# Nanobody variants against a bacterial DUF4314 domain-containing protein

Target, a bacterial DUF4314 domain-containing protein: MSYQKGDRVRLVRMGDDPDPVAPGTEGVVVHTADLYFPGERPQMQVSVNWDNGRSLSCIVPPDVLIRVDSAQP

Starting nanobody (both chains numbered sequentially): QVQLVESGGGLVQAGGSLRLSCAASGSSGGSYIMGWYRQAPGKQRELVATIYSFDETDYADSVKGRFTISRDNAKNTVYLQMNSLKPEDTAVYYCRHGERREIGAENYWGQGTQVTVSS

In silico complex, binder last:
Amino acid sequence: MSYQKGDRVRLVRMGDDPDPVAPGTEGVVVHTADLYFPGERPQMQVSVNWDNGRSLSCIVPPDVLIRVDSAQP
Amino acid sequence: QVQLVESGGGLVQAGGSLRLSCAASGSSGGSYIMGWYRQAPGKQRELVATIYSFDETDYADSVKGRFTISRDNAKNTVYLQMNSLKPEDTAVYYCRHGERREIGAENYWGQGTQVTVSS
Repeated sequence: MSYQKGDRVRLVRMGDDPDPVAPGTEGVVVHTADLYFPGERPQMQVSVNWDNGRSLSCIVPPDVLIRVDSAQP
Repeated sequence: QVQLVESGGGLVQAGGSLRLSCAASGSSGGSYIMGWYRQAPGKQRELVATIYSFDETDYADSVKGRFTISRDNAKNTVYLQMNSLKPEDTAVYYCRHGERREIGAENYWGQGTQVTVSS
């Protein structure tokens, strides 16, 4: 569940948000940051340039992304 | 900016119950982390309970089975139901809201509400 700049991803689900990116939307990761607060589960902010023009960040977990490989074996 | 308004604290006898509320305003909604922390005099602030997206929850071991965190996303409000209170639960309880969807992720804290449990 590690992501890096340049990864192509697809959104599987986004947690509560008043205007979420739709599941199935693809985009490219442009930034990641570790989010930590003592006593809480570690999270990662994954900032994505979505193909639909949005740039809303994902919070993983609990949001679910999958890495989309364009070059399959 | 997110503003947090806490309520429900007070004085209660051991074995009693209290329900804390924390209403968030100015939030984008859909916060992934809302939770309760507490701090007794001379001690470090500690996690009590956190509620995540999809209603996943974590509790400190010292409160499991006695406290329940819940929320109402339509009202941007999180609750802490505290049952079977003990003198050791005496502390200032703080609500925390972790905004994570925007650049520069922010943590917001309420001003705290005093809970005092008398023996």

All structures and effects on binding described here were predicted by computation, not measured in a laboratory.

## The CDR loops

The first variant combined F54Y in CDR2 with R96Y and R101Y in CDR3, and was predicted to bind more weakly than the starting design. Neither could be placed reliably on the target, so no contacts explained the difference.

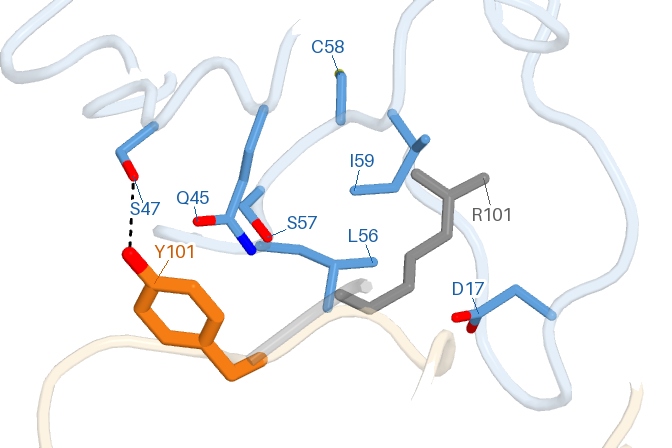
R101Y near target Asp17, Leu56 and Ser57, with the old side chain gray, the new one orange and target residues blue. These views use one predicted model apiece and draw its polar contacts as dashes; some don't hold up in repeat predictions, and the text doesn't count them.

With I33E in CDR1, T50Y in CDR2 and R96Y in CDR3, the nanobody came out behind the start in the prediction. Its position on the target remained uncertain.

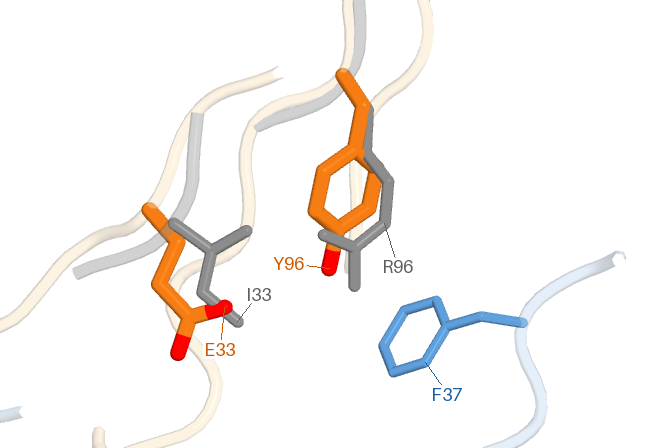
R96Y and I33E with target Phe37, the old binder overlaid on the new pose.

G30Y in CDR1, together with E56Y and T57E in CDR2, was predicted to weaken binding. Again no dependable interface emerged, and the starting design remained the running best.

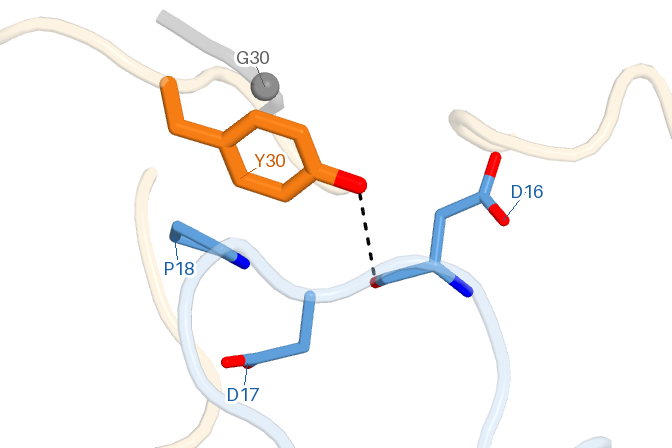
G30Y with target Asp16, Asp17 and Pro18, the old binder overlaid on the new pose.

The single CDR3 change I103F was predicted to strengthen binding greatly. The nanobody now had a well-defined pose, with Phe103 resting against target Val30, Ser47, Asn49 and Ser55. Its backbone hydrogen-bonded to target Ser47 and Ser57 and to the backbone of Ser55. The broad aromatic ring probably covered this patch better than branched isoleucine, holding the loop where its backbone could bond. This variant became the running best.

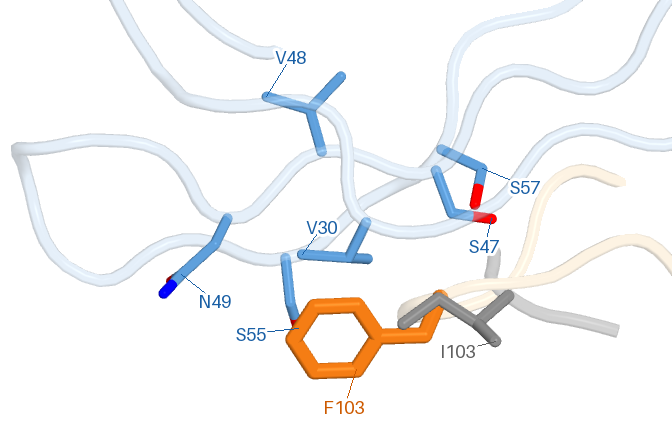
I103F with target Val30, Ser47, Asn49 and Ser55, the old binder overlaid on the new pose.

## Around target Glu40, Ser57 and Asp16

Predicted binding was much weaker than for the running best when I33T in CDR1 was combined with Y52I and E56D in CDR2. Binder Ile33 had leaned on target Glu40, Tyr52 had lain against target Arg41 and hydrogen-bonded to its backbone, and Glu56 had formed a salt bridge with that arginine. Shortening these side chains together left no reliable pose, and the loss could not be assigned to any one change.

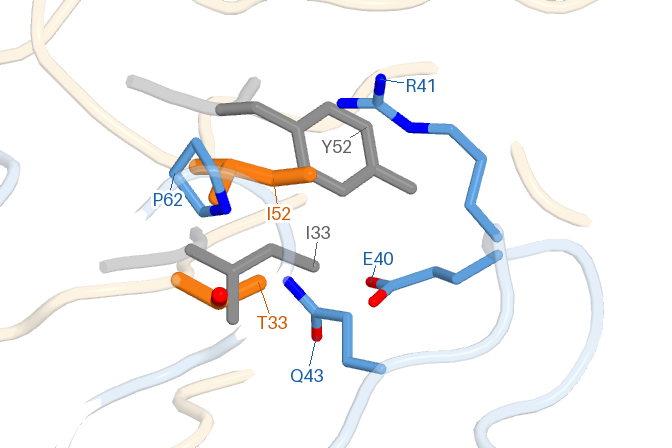
Y52I and I33T beside target Glu40, Arg41, Gln43 and Pro62.

The CDR3 changes R96A, R101I and F103G came out far behind in the prediction. Binder Ala96 still met target Phe37 but lacked the arginine's salt bridge to target Glu40, and binder residue 101 lost its backbone bonds to target Ser57. Gly103 still made backbone hydrogen bonds but offered nothing in place of the ring. Losing both charge pairing and aromatic packing plausibly outweighed new contacts with target Phe37 and Gly15.

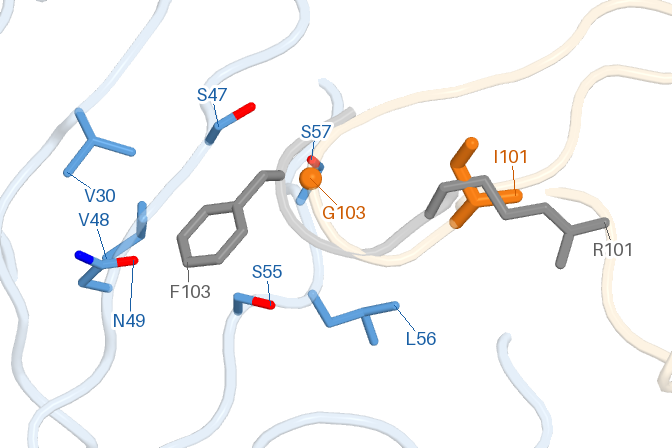
F103G and R101I beside target Val30, Ser47, Leu56 and Ser57.

A variant carrying S31P, S53K and R96E, one change in each CDR, was predicted to bind far more weakly and could not be positioned with confidence. Binder Ser31 had only grazed target Asp16, whereas Ser53 had bonded to that residue's backbone and touched target Pro62. Lysine may have been too large there, and Glu96 would have put a negative charge near target Glu40.

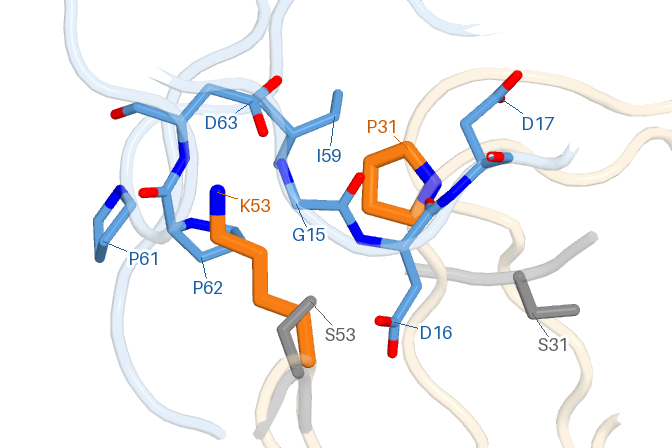
S53K and S31P with target Asp16 and Pro62, the variant overlaid on the earlier pose.

On its own, R101I left predicted binding essentially unchanged and was not kept. Isoleucine made the same backbone hydrogen bonds to target Ser57 as arginine, suggesting that this CDR3 position worked mainly through its main chain.

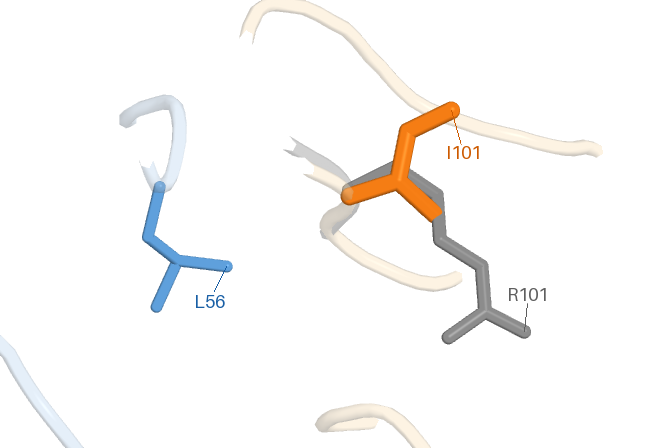
R101I beside target Leu56.

G30S in CDR1 came out about level in the prediction. Glycine had brushed target Pro18, while the serine hydrogen-bonded to target Asp17. Binder Tyr52 and Phe54 also gained contacts, but framework Tyr37 lost its packing against target Glu40. The running best still carried only I103F.

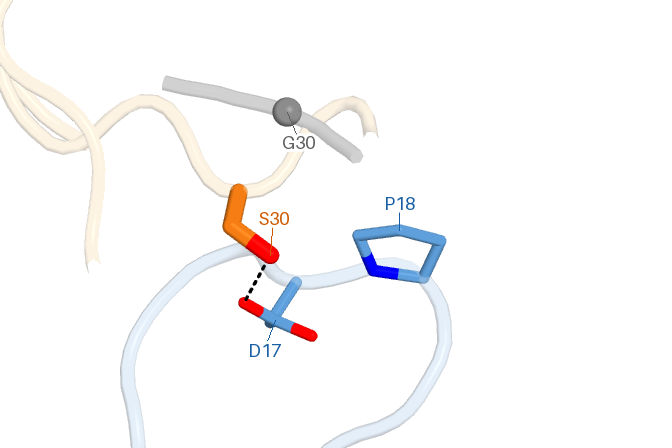
G30S beside target Asp17 and Pro18.

Together, G30T, T57D and R96Q were predicted to weaken binding greatly. Binder Thr30 settled against target Asp16, and position 57 stayed at the fringe of target Arg41. Neutral Gln96 scarcely reached target Phe37 and Glu40, where arginine had supplied packing and a salt bridge. That loss was a likely contributor, although binder Tyr32, Ile33 and Tyr52 also gave up contacts.

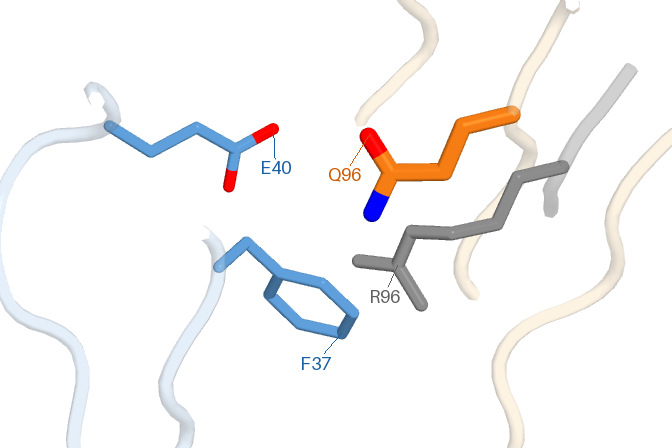
R96Q beside target Phe37 and Glu40.

## Around target Ile59, Val30 and Gln43

With Y32R, F54L and F103V, predicted binding was much weaker, and the pose became uncertain. Each CDR lost an aromatic ring: binder Tyr32 had contacted target Gln43 and Ile59, Phe54 had met target Arg13 and Pro62, and Phe103 had covered the patch around target Val30. Valine, like the original isoleucine at 103, probably substituted poorly for a flat ring.

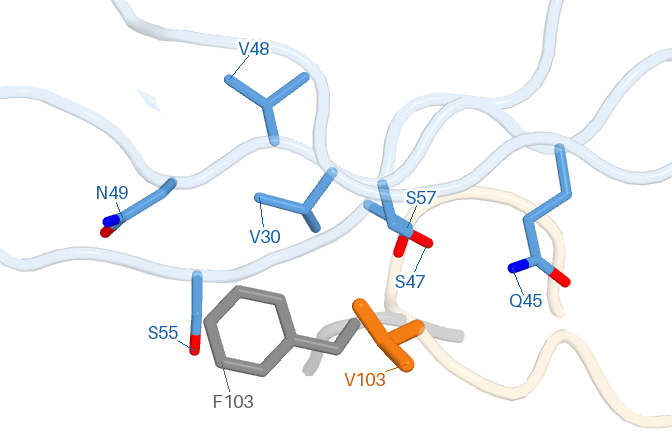
F103V with target Val30, Ser47 and Asn49, the variant overlaid on the earlier pose.

The combination of Y52M, R101W and F103G came out behind in the prediction. Binder Met52 lacked the tyrosine's hydrogen bond to the target Arg41 backbone and made only glancing contacts. Trp101 and Gly103 still paired with the backbones of target Ser57 and Ser55, respectively, but their other hydrogen bonds and the Phe103 packing disappeared. The remaining backbone pairing apparently could not compensate.

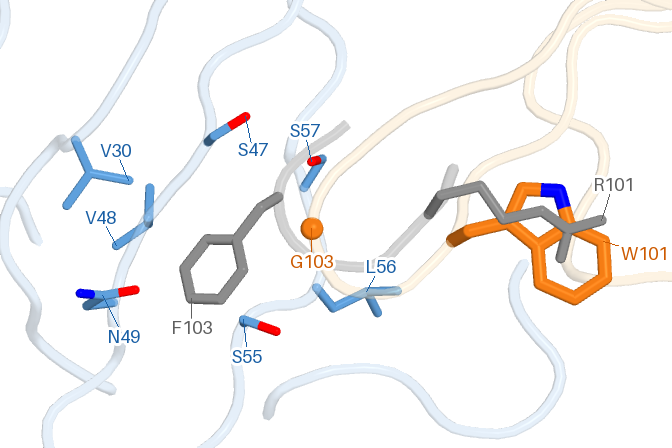
F103G and R101W beside target Val30, Ser55, Leu56 and Ser57.

The variant with G30S, I33T and R101I was predicted to bind more tightly. Binder Ser30 hydrogen-bonded to target Asp17, and Ile101 preserved the backbone bonds to target Ser57. Thr33 exchanged isoleucine's packing against target Glu40 for a hydrogen bond to target Gln43, a natural partner for a small polar residue. Since G30S and R101I had each been neutral, the gain may have come from I33T or from the combination. All three joined I103F in the running best.

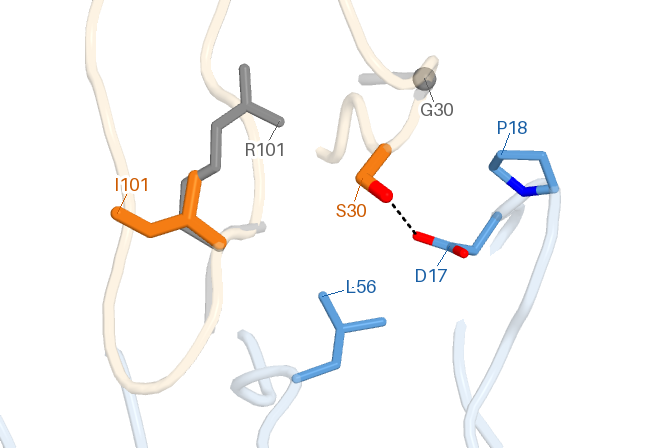
R101I and G30S beside target Asp17, Pro18 and Leu56.

Y32R alone, in CDR1, was predicted to weaken binding sharply. The tyrosine had nestled against target Leu35, Gln43 and Ile59, whereas arginine found no lasting partner, and neighbouring binder Thr33 lost its bond to Gln43. This largely nonpolar site appeared to suit a ring better than a flexible, charged chain.

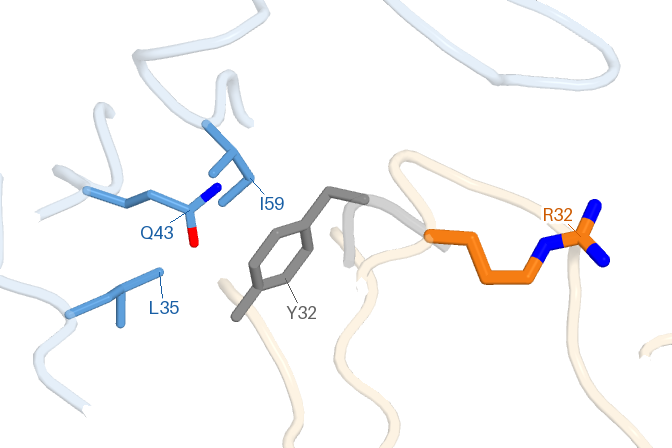
Y32R beside target Leu35, Gln43 and Ile59.

In CDR3, R96N, R100L and F103L together came out far behind in the prediction, with no dependable pose. Binder Arg100 had formed salt bridges with target Asp17 and Asp63, bonded to the backbone of Asp16, and lain along Met14 and Leu56. Leucine could not supply those polar interactions, but the simultaneous loss of the binder's Arg96 charge and Phe103 ring obscured its share of the effect.

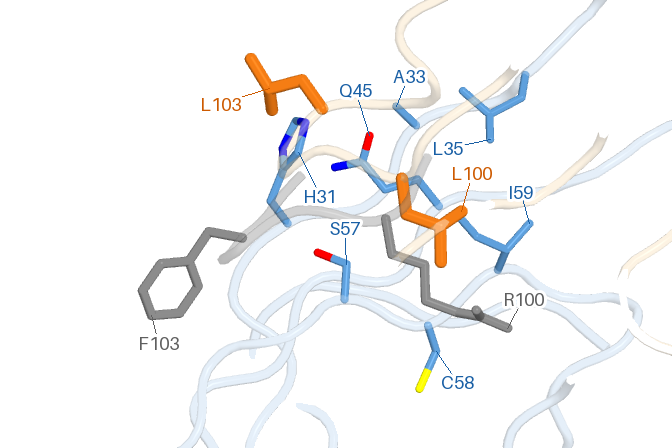
F103L and R100L with target Leu35, Gln45, Ser57 and Ile59, the variant overlaid on the earlier pose.

## Around target Arg41 and Pro62

With M34S in CDR1 and Y52I and E56D in CDR2, predicted binding was stronger, and this variant became the running best. Binder Ile52 gave up the tyrosine's contacts with target Arg41 and instead met target Pro61 and Pro62, a plausible nonpolar match. Asp56 retained the salt bridge to target Arg41, while binder residue 34 had no persistent contact before or after. Y52I and E56D had earlier fared badly alongside I33T, so their effect seemed to depend on the surrounding sequence.

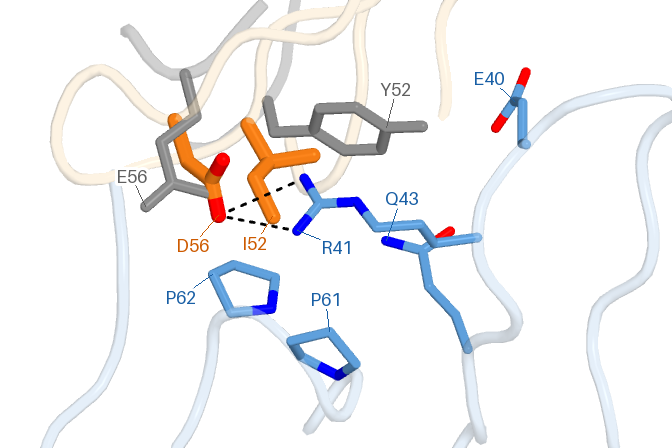
Y52I and E56D beside target Arg41, Pro61 and Pro62.

A variant combining S30Y with the reversions T33I and I52Y was predicted to bind much more weakly. Binder Tyr30 spread over target Asp16, Asp17 and Pro18, Ile33 returned to target Glu40, and Tyr52 left the prolines for target Arg41 and Gln43. The hydrogen bonds from binder positions 30 and 33 vanished, as did those from Asn73 and Arg100 to target Asp16. The added bulk may have disturbed this polar network.

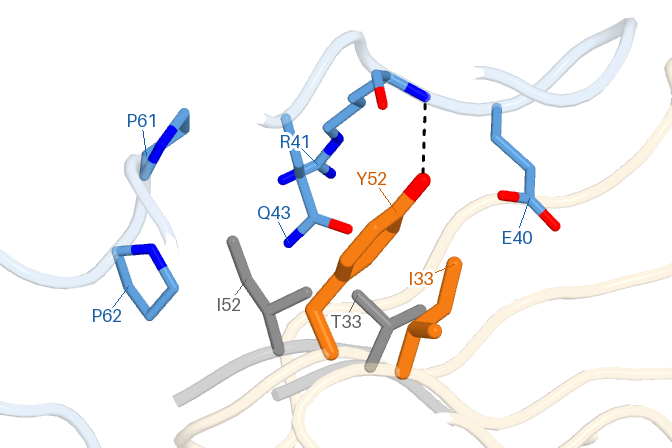
I52Y and T33I beside target Glu40, Arg41, Gln43 and Pro62.

D56S in CDR2 made no clear difference to predicted binding and was not carried forward. Serine lost the salt bridge to target Arg41 and found no steady replacement. The bridge thus seemed dispensable, perhaps because binder Asp58 also paired with that arginine.

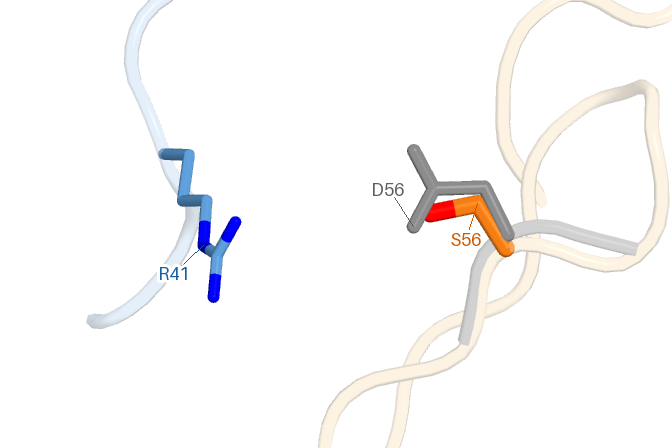
D56S beside target Arg41.

Y32R and T33Y in CDR1, with I52V in CDR2, came out far behind in the prediction. Binder Arg32 again failed to replace the tyrosine's packing, and Tyr33 touched target Gln43 without threonine's hydrogen bond. The shorter Val52 lost target Pro61 and Pro62 and only skimmed Arg41. Given its earlier effect alone, Y32R could have accounted for much of the decline.

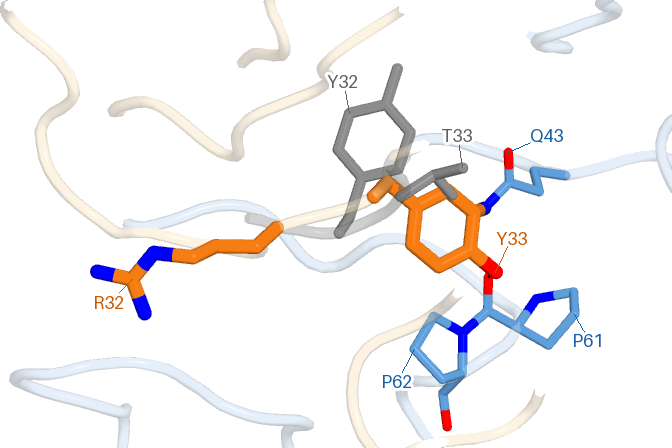
Y32R and T33Y with target Gln43, Pro61 and Pro62, the old binder overlaid on the new pose.

## The whole interface

The best design overall carried G30S, I33T, M34S, Y52I, E56D, R101I and I103F. It had a confidently modelled interface and was predicted to bind far more tightly than the start.

Its sequence was: QVQLVESGGGLVQAGGSLRLSCAASGSSGSSYTSGWYRQAPGKQRELVATIISFDDTDYADSVKGRFTISRDNAKNTVYLQMNSLKPEDTAVYYCRHGERIEFGAENYWGQGTQVTVSS

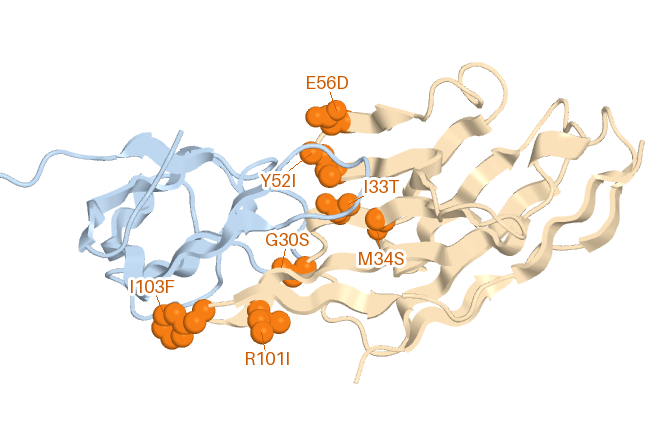
The final complex, with the target pale blue, the binder pale orange and side chains that differ from the start as orange spheres.

The predictions most clearly favored aromatic rings at two binder positions, each supported by a single change: Phe103 on the patch around target Val30 and Ser47, and Tyr32 against target Leu35, Gln43 and Ile59. They also favored keeping binder Arg96 opposite target Phe37 and Glu40, and Arg100 near target Asp63, although these arginines were never changed alone. The CDR3 backbone added hydrogen bonds along target Ser55 and Ser57.

Around this core, the favored combination placed small hydrogen-bonding residues at binder positions 30 and 33, and isoleucine at 52 against the target's prolines. Binder position 101 accepted arginine or isoleucine, and 56 did not need a charge. The predictions argued against arginine at 32, and against combinations that put glycine or an aliphatic residue at 103, removed the positive charge at 96 or 100, or introduced tyrosine at 30 or 33.